# Changing a minibinder against an ASCH domain-containing protein

The target is an ASCH domain-containing protein from Polyporales: MPPSRNRNHRIEKSDRASPQSPSSHASTSRSSRGSRQNASGRVFTDVILTIKPVYAGLIRKREKNHEFRGYRLRAGVQRLWLYESSPVCALTCLIETAAPKVPGEICDPSGIGNDEFDAGQSASYAYPILGLFTLGQPVSRVEMKARFGVYAPQGYCYAKEQLLTGLPLDVMDRSF

The starting minibinder is: MAKLSEEQKRAILARVRAAEGITEEDIEVLEELLFSPEASDKEFVNFLKDQLFMYEQMGSSLAALYRSILEEIQ

Folding the sequences together gives this model.
């Protein structure tokens, strides 16, 4: 694991004591699933992330082992729930991740895009793909809202407790 | 990239909020990217570019909006 952790504190952008963080979302650990202490339900350990189906396929084949983004997520994000865009238009899987790497830190030519990233020729941040869980059934946009109160994001959004409670990891198929 | 003024950031947010298909959750993310103490204009622009690429693939009317915003900030 590369030690590029000094830039993994995206939460600093969100922990600035701003009223825009209305719940004590980072304060308690009453739930083992990262649910905070309030029923408003925002969860900052889990992000729903829109991805093209071709790239989700490469993750499933283990040819892609990092998710590249030009922006940081909050520090402490551990899971990326993948909403696959057109033509799939569904939540299909999630990946375990950790703090992002910056160029020069992947050092693994076996993963698609890794050398270009390390050369500084692509994204600014690379989120490692440490595990993959597949939903038993894809969850459509309509079902995401109706069952879990979450939306297909325009890029990403933070999850809600309703999602984690409704689709717990321990009933998913772990691929790796 | 040159920094975005607060006036530009508010104008961008207002335009996106008015668009069909944008949720309050989407706006919360944009607010974080634009206004948090750790906000980076470069990261915001990169976010918009990622979104534009996705919307062009989908044929969404949001592509035109995001393209217009990116052209204005350059």
């Amino acid at each position: 694991m590369p030690p590029s952790r000094n830039r993994n504190h995206r939460i600093e952008k969100s922990d600035r004591a701003s009223p825009q963080s209305p719940s004590s979302h980072a304060s308690t650990s009453r739930s083992s699933r990262g649910s905070r202490q309030n029923a408003s339900g925002r969860v900052f350990t889990d992000v729903i992330l829109t991805i093209k189906p071709v790239y989700a396929g490469l993750i499933r084949k283990r040819e892609k082992n990092h998710e590249f983004r030009g922006y940081r997520l909050r520090a402490g994000v551990q899971r990326l729930w993948l909403y696959e865009s057109s033509p799939v238009c569904a939540l299909t899987c999630l990946i375990e991740t950790a703090a992002p790497k910056v160029p020069g830190e992947i050092c693994d030519p076996s993963g698609i895009g890794n050398d270009e990233f390390d050369a500084g020729q692509s994204a600014s941040y690379a989120y490692p793909i440490l595990g993959l869980f597949t939903l038993g059934q894809p969850v459509s946009r309509v079902e995401m809202k109706a069952r879990f109160g979450v939306y297909a994001p325009q890029g990403y959004c933070y999850a809600k407790e309703q999602l984690l409670t409704g689709l717990p990891l321990d009933v998913m198929d772990r691929s790796f | 990239m040159a920094k975005l003024s607060e006036e530009q950031k508010r104008a961008i947010l207002a335009r996106v909020r008015a668009a069909e298909g944008i949720t309050e959750e989407d706006i919360e993310v944009l607010e974080e990217l634009l206004f948090s103490p750790e906000a980076s204009d470069k990261e915001f622009v990169n976010f918009l570019k990622d979104q534009l690429f996705m919307y062009e693939q989908m044929g969404s009317s949001l592509a035109a909006l995001y393209r217009s915003i990116l052209e204005e900030i350059q």

All structures and outcomes here are computed rather than measured, so every statement about binding is a prediction.

1. Leu33Lys and Glu38Tyr together are expected to hurt binding badly. In the starting design, our first parent, Leu33 of helix 2 grazes the target's Tyr71 and Tyr156, and Glu38, in the following loop, grazes the target's Arg72. The variant has no reliable placement on the target. A charged lysine may suit those aromatic rings poorly, and tyrosine gives up an acid near an arginine, but either change could be responsible.

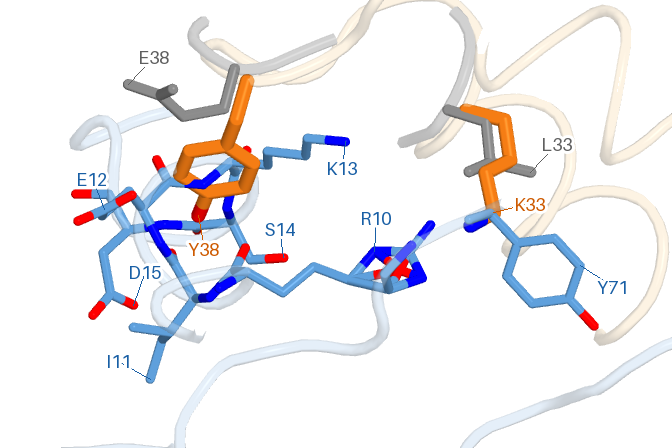
Glu38Tyr and Leu33Lys laid onto the parent's pose near the target's Tyr71 and Arg72, with old side chains in gray, new ones in orange and target residues in blue. Throughout, dashed lines are the polar contacts of just the one model drawn; some don't hold up in repeat predictions, and the text doesn't count them.

2. Pairing Glu28Pro with Glu38Asn is also expected to hurt a great deal. The parent's Glu28, in helix 2, forms a salt bridge with the target's Arg42. Proline cannot do that and tends to disrupt the middle of a helix, while Asn38 removes the charge near the target's Arg72. Either could explain why no convincing complex emerges.

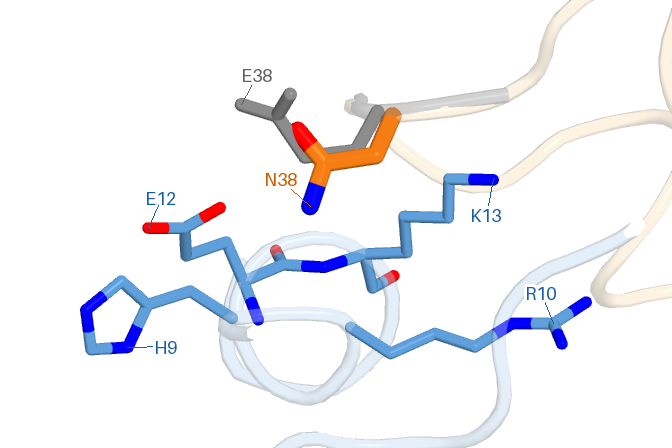
Glu38Asn on the parent's pose, with the target's His9, Arg10, Glu12 and Lys13.

3. The next variant combines Ala39Leu with Tyr66Leu, and it is expected to hurt. Neither the binder's loop residue Ala39 nor Tyr66 in helix 4 touches the target consistently, and the variant's position is uncertain. The contacts do not explain the loss, which might come from the binder's own fold.

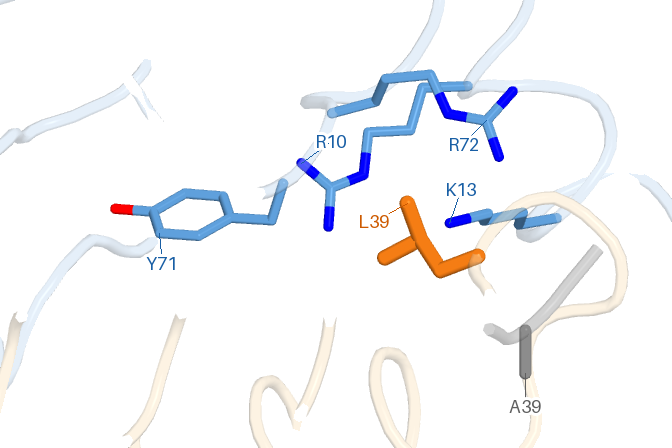
Ala39Leu on the parent's pose, with the target's Arg10, Lys13, Tyr71 and Arg72.

4. With Phe35Ala and Met54Gln, the expectation is that binding is hurt severely. Phe35 in helix 2 and Met54 in helix 3 have no lasting target contacts in the parent, yet the variant cannot be docked with confidence. Both changes remove hydrophobic surface, which may matter for holding the binder's helices together. The starting design remains the parent.

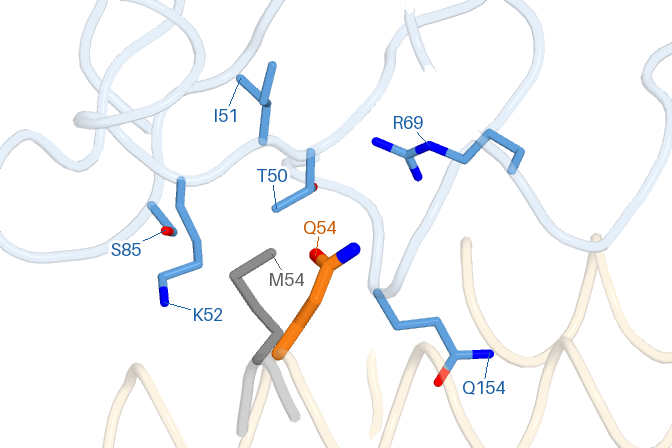
Met54Gln on the parent's pose, with target residues including Ile51, Lys52 and Arg69.

5. Val29Thr and Asp50Glu together are expected to help a great deal. In helix 2, Val29 packs against the target's Tyr156. Threonine has a similar shape but carries a hydroxyl, and it keeps the packing while adding a hydrogen bond to that tyrosine's backbone. In helix 3, Asp50 only skims the target's Gly70 and Tyr71, whereas the longer Glu50 hydrogen-bonds to the Gly70 backbone. As the pose adjusts, the binder's Glu32 gains a hydrogen bond to Tyr156, and its Leu33 settles against Tyr71 and Tyr156. Both changes plausibly contribute, and this variant becomes the parent.

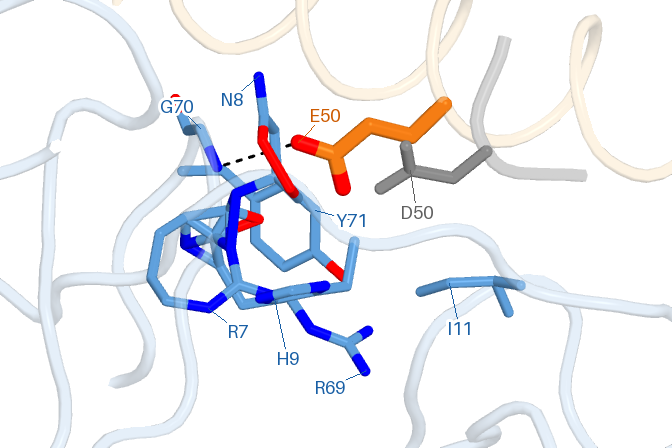
Asp50Glu, with target residues including Arg69, Gly70 and Tyr71.

6. Glu43Asp is expected to make little difference. Glu43, in helix 3, packs on the target's Tyr71, Arg72 and Tyr125, and hydrogen-bonds to Tyr125 and the Arg72 backbone. The shorter aspartate keeps the hydrogen bonds but loses the packing and a salt bridge with Arg72. In the shifted pose, the binder's Glu38 gains packing on the target's Arg74 and Ala75, while its Asp26 and Glu32 lose hydrogen bonds. Gains and losses seem to balance, and the parent stays.

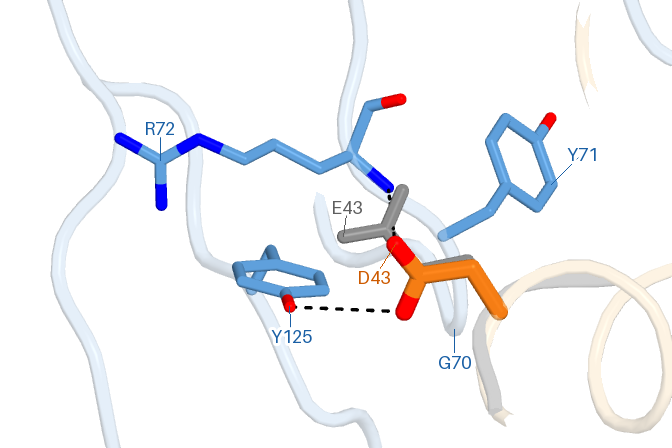
Glu43Asp, with the old binder laid onto the new pose beside the target's Gly70, Tyr71, Arg72 and Tyr125.

7. Making Glu50His along with Tyr66Gln is expected to hurt heavily. In this parent, Glu50 hydrogen-bonds to the backbone of the target's Gly70, and Tyr66 now hydrogen-bonds to the target's Gln154. Histidine lacks the acid's charge, and glutamine lacks the tyrosine's rigid ring. No dependable pose results, so we cannot tell which substitution matters more.

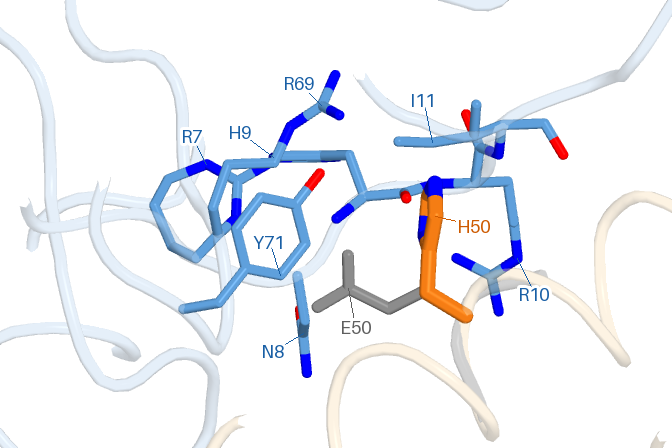
Glu50His on the parent's pose, with target residues including Arg69 and Tyr71.

8. Ser60Pro, in helix 4, is expected to help. Neither serine nor proline makes a steady contact with the target here, so the effect is probably indirect. Proline restricts the backbone and often suits the beginning of a helix, where it may steady this part of the binder. The pose moves: the binder's Glu50 now packs on the target's Arg69 and its Tyr66 on the target's Gln154, though its Tyr55 loses a hydrogen bond to Gln154. This is the new parent.

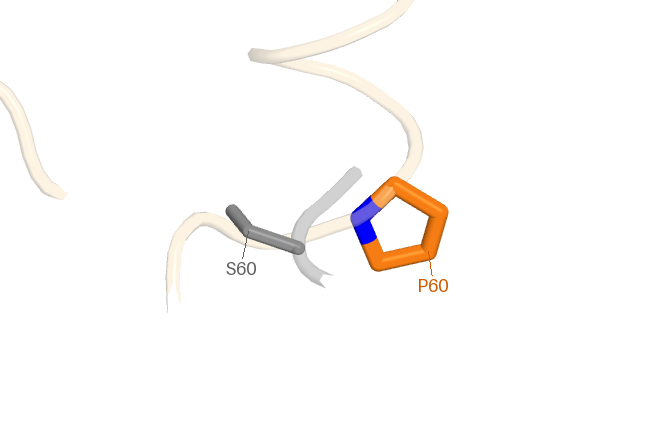
Ser60Pro, with the old binder laid onto the new pose and no target residue close enough to draw.

9. On its own, Tyr66Met is expected to hurt considerably. Tyr66 both packs on the target's Gln154 and hydrogen-bonds to it. Methionine, flexible and without a hydroxyl, does neither, and the binder's Leu33 also slips off the target's Tyr71. Variant 3 lost ground before Tyr66 had any steady contact, so the ring may support the binder's structure as well.

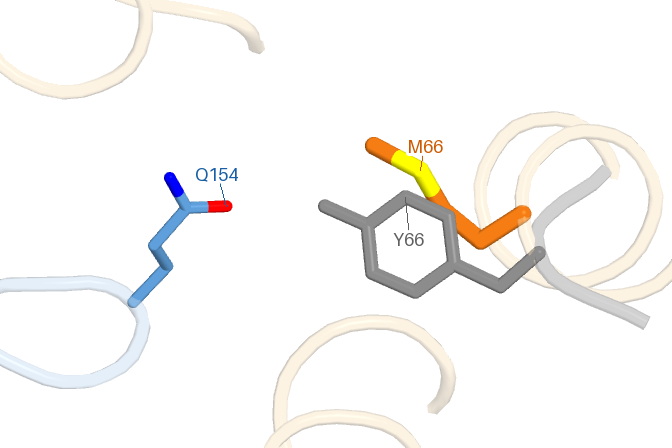
Tyr66Met and the target's Gln154.

10. A large penalty comes with Met54Glu, which is expected to hurt. Met54 in this parent packs against the target's Ile51 and Lys52. The glutamate instead forms a salt bridge with the target's Arg42, in a shifted pose where the binder's Glu25 loses its own bridge to Arg42 and its packing on Cys157. The binder's Glu32 also loses its hydrogen bond to Tyr156. The new salt bridge appears to be poor compensation for a hydrophobic side chain and the arrangement it supported.

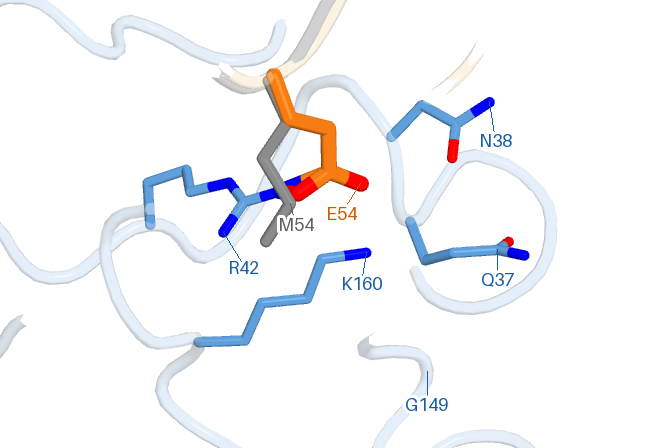
Met54Glu, with the old binder laid onto the new pose near target residues including Arg42 and Lys160.

11. Combining Ser36Gly with Met54Glu is likewise expected to hurt badly. Ser36, in the loop after helix 2, has no regular target contact, while Met54 rests on the target's Ile51 and Lys52. This time the model finds no trustworthy pose. Met54Glu was costly alone and could account for the result, and a more flexible loop offers no evident rescue.

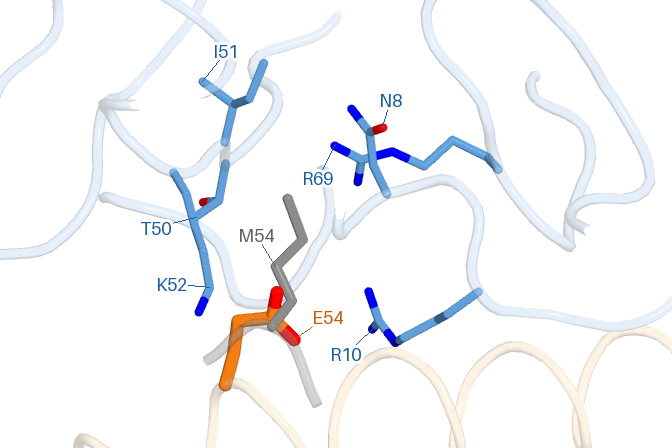
Met54Glu on the parent's pose, with target residues including Thr50, Ile51 and Lys52.

12. Glu50Tyr is expected neither to help nor to hurt appreciably. Glu50 packs on the target's Arg69 and hydrogen-bonds to its Gly70 backbone, whereas tyrosine directs both packing and hydrogen bonding to Arg69. The binder's Met54 gains contact with the target's Thr50, but its Tyr66 lets go of Gln154 and its Glu25 leaves Cys157. Position 50 apparently needs no negative charge, and Tyr66's target contacts seem dispensable in this pose. The parent keeps Glu50.

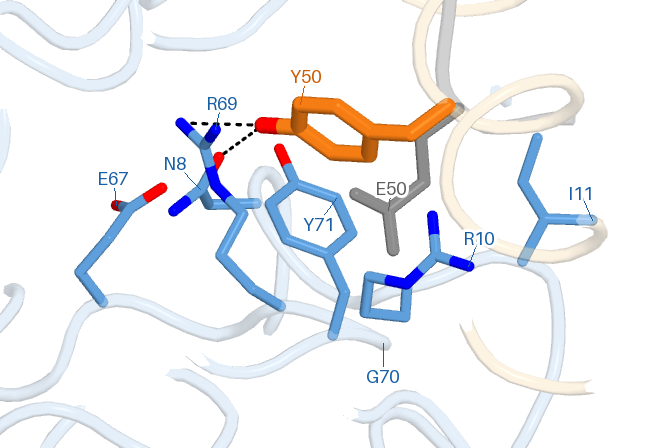
Glu50Tyr, with target residues including Arg69, Gly70 and Tyr71.

13. Ala39Asn together with Glu43Asp is expected to help. Ala39 has no steady contact, but asparagine brings a polar amide to the loop and hydrogen-bonds to the backbone of the target's Arg72. Asp43 keeps the parent's hydrogen bond to that backbone and its packing on the target's Tyr71, while losing Tyr125. The binder's Glu50 also stops packing on Arg69. Glu43Asp was neutral in an earlier parent, which points toward Asn39, although the two may work as a pair. Both are carried forward.

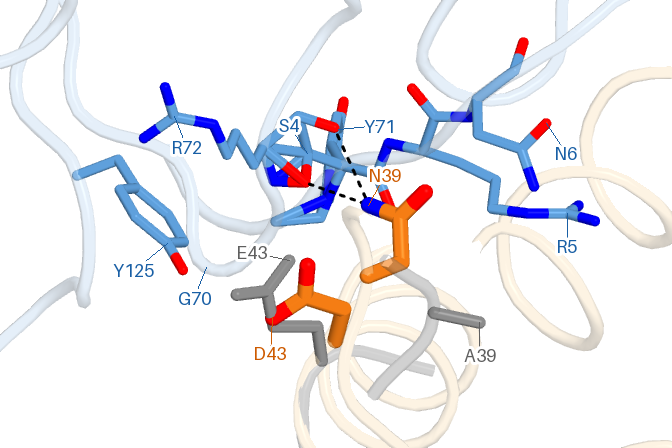
Glu43Asp and Ala39Asn, with target residues including Tyr71, Arg72 and Tyr125.

14. The variant with Glu32Gln and Ser36Thr is expected to hurt. Glu32 forms a salt bridge with the target's Arg74 and hydrogen-bonds to its Tyr156 and Tyr158. The neutral glutamine retains only the packing on Tyr158. Thr36 just brushes Arg74, where serine had no steady contact, and the binder's Gln51 loses its hydrogen bond to the target's Gly155 backbone. The missing charge is a likely cause, though it is not tested alone.

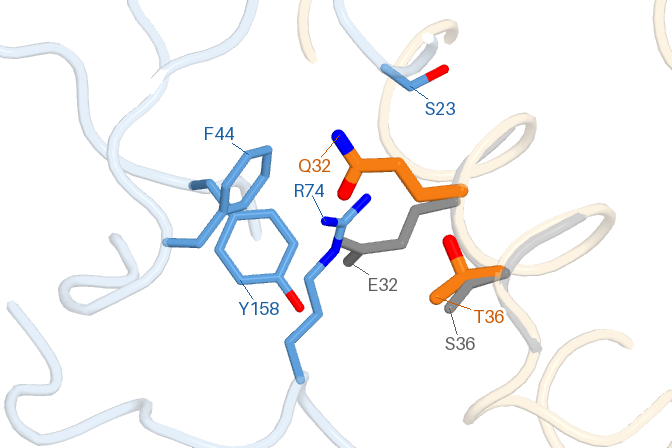
Glu32Gln and Ser36Thr, with the old binder laid onto the new pose near the target's Phe44, Arg74 and Tyr158.

15. Glu31Tyr plus Glu32Phe, both in helix 2, is also expected to hurt. Position 31 stays clear of the target with either side chain. Phe32 packs against the target's Phe44 and Tyr158 but gives up the glutamate's salt bridge and hydrogen bonds, and the binder's Asp26 stops packing on the target's Gln154. As with the previous variant, this suggests that packing alone cannot replace the acid.

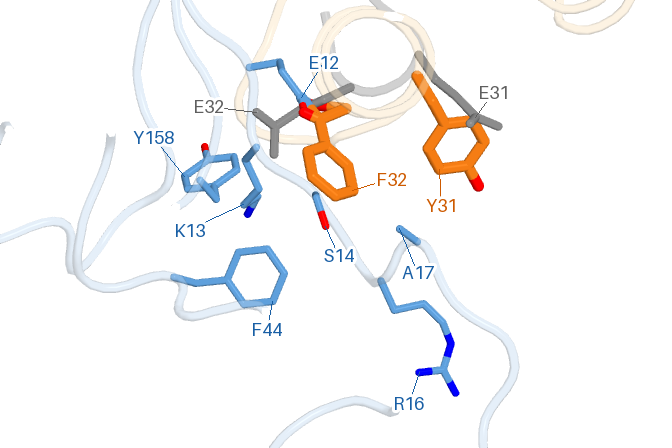
Glu32Phe and Glu31Tyr, with target residues including Phe44 and Tyr158.

16. Glu28Gln with Asp43Ile is expected to hurt sharply. Gln28 still reaches the target's Arg42, but through a hydrogen bond and packing in place of a salt bridge. Ile43 loses the hydrogen bond to the target's Arg72 backbone and only skims Gly70 and Tyr71. Further along helix 3, Asn46 comes away from the target's Gly70 and Phe47 from its Tyr156. The binder's Glu25 and Glu38 gain salt bridges to Lys160 and Arg72, evidently too little to compensate. Both changes remove an acid, and their effects cannot be separated.

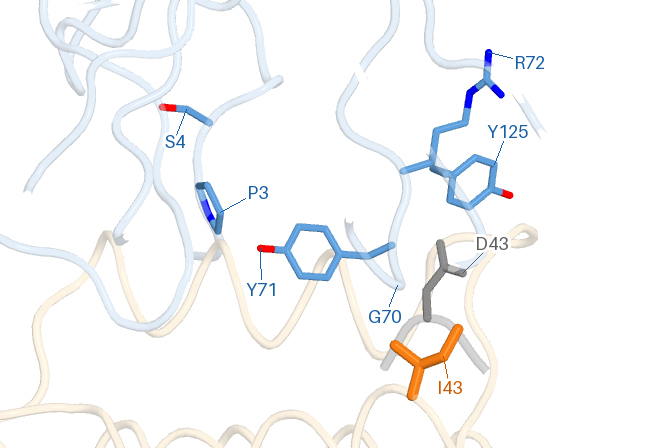
Asp43Ile, with target residues including Gly70, Tyr71, Arg72 and Tyr125.

The best design overall is variant 13, carrying Val29Thr, Ala39Asn, Glu43Asp, Asp50Glu and Ser60Pro. It has a confidently modelled interface and is predicted to bind far better than the start.

Its sequence is: MAKLSEEQKRAILARVRAAEGITEEDIETLEELLFSPENSDKDFVNFLKEQLFMYEQMGPSLAALYRSILEEIQ

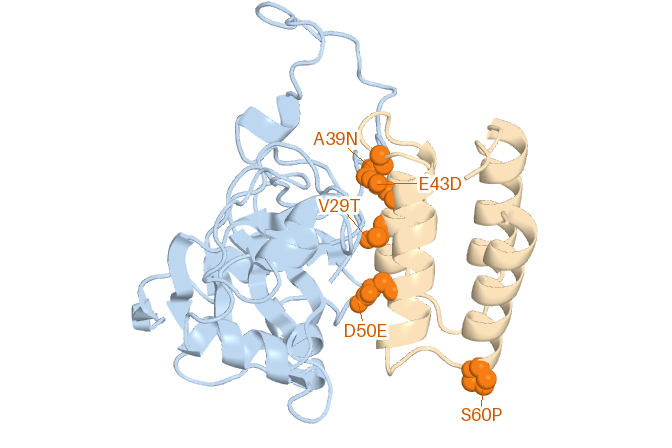
The final complex, with the target in pale blue, the binder in pale orange and side chains that differ from the start as orange spheres.

For this target, the predictions favor a binder that packs against Tyr71 and Tyr156 and surrounds that packing with polar contacts. The binder's Leu33 and Phe47 cover both rings, and its Thr29 adds a small side chain that packs and hydrogen-bonds at Tyr156. Acids on helix 2 meet the target's arginines: Glu25 and Glu28 pair with Arg42, and Glu32 pairs with Arg74 while also bonding to Tyr156 and Tyr158.

The target's exposed backbone appears to reward polar partners. The binder's Asn39 and Asp43 bond to it at Arg72, Asn46 at Gly70, Asp26 at Gln154 and Gln51 at Gly155, while the binder's Tyr55 and Tyr66 pack on Gln154. Position 43 accepts either acid, position 50 accepts glutamate or tyrosine, and proline is favored at position 60, away from the target.

The clearest things to avoid are glutamate in place of the binder's Met54 and methionine in place of its Tyr66, even when a new salt bridge forms, as it does at 54. With less certainty, because the changes came in pairs, the predictions also favor keeping the acids at 28, 32 and 43 and the hydrophobic side chains at 33 and 35.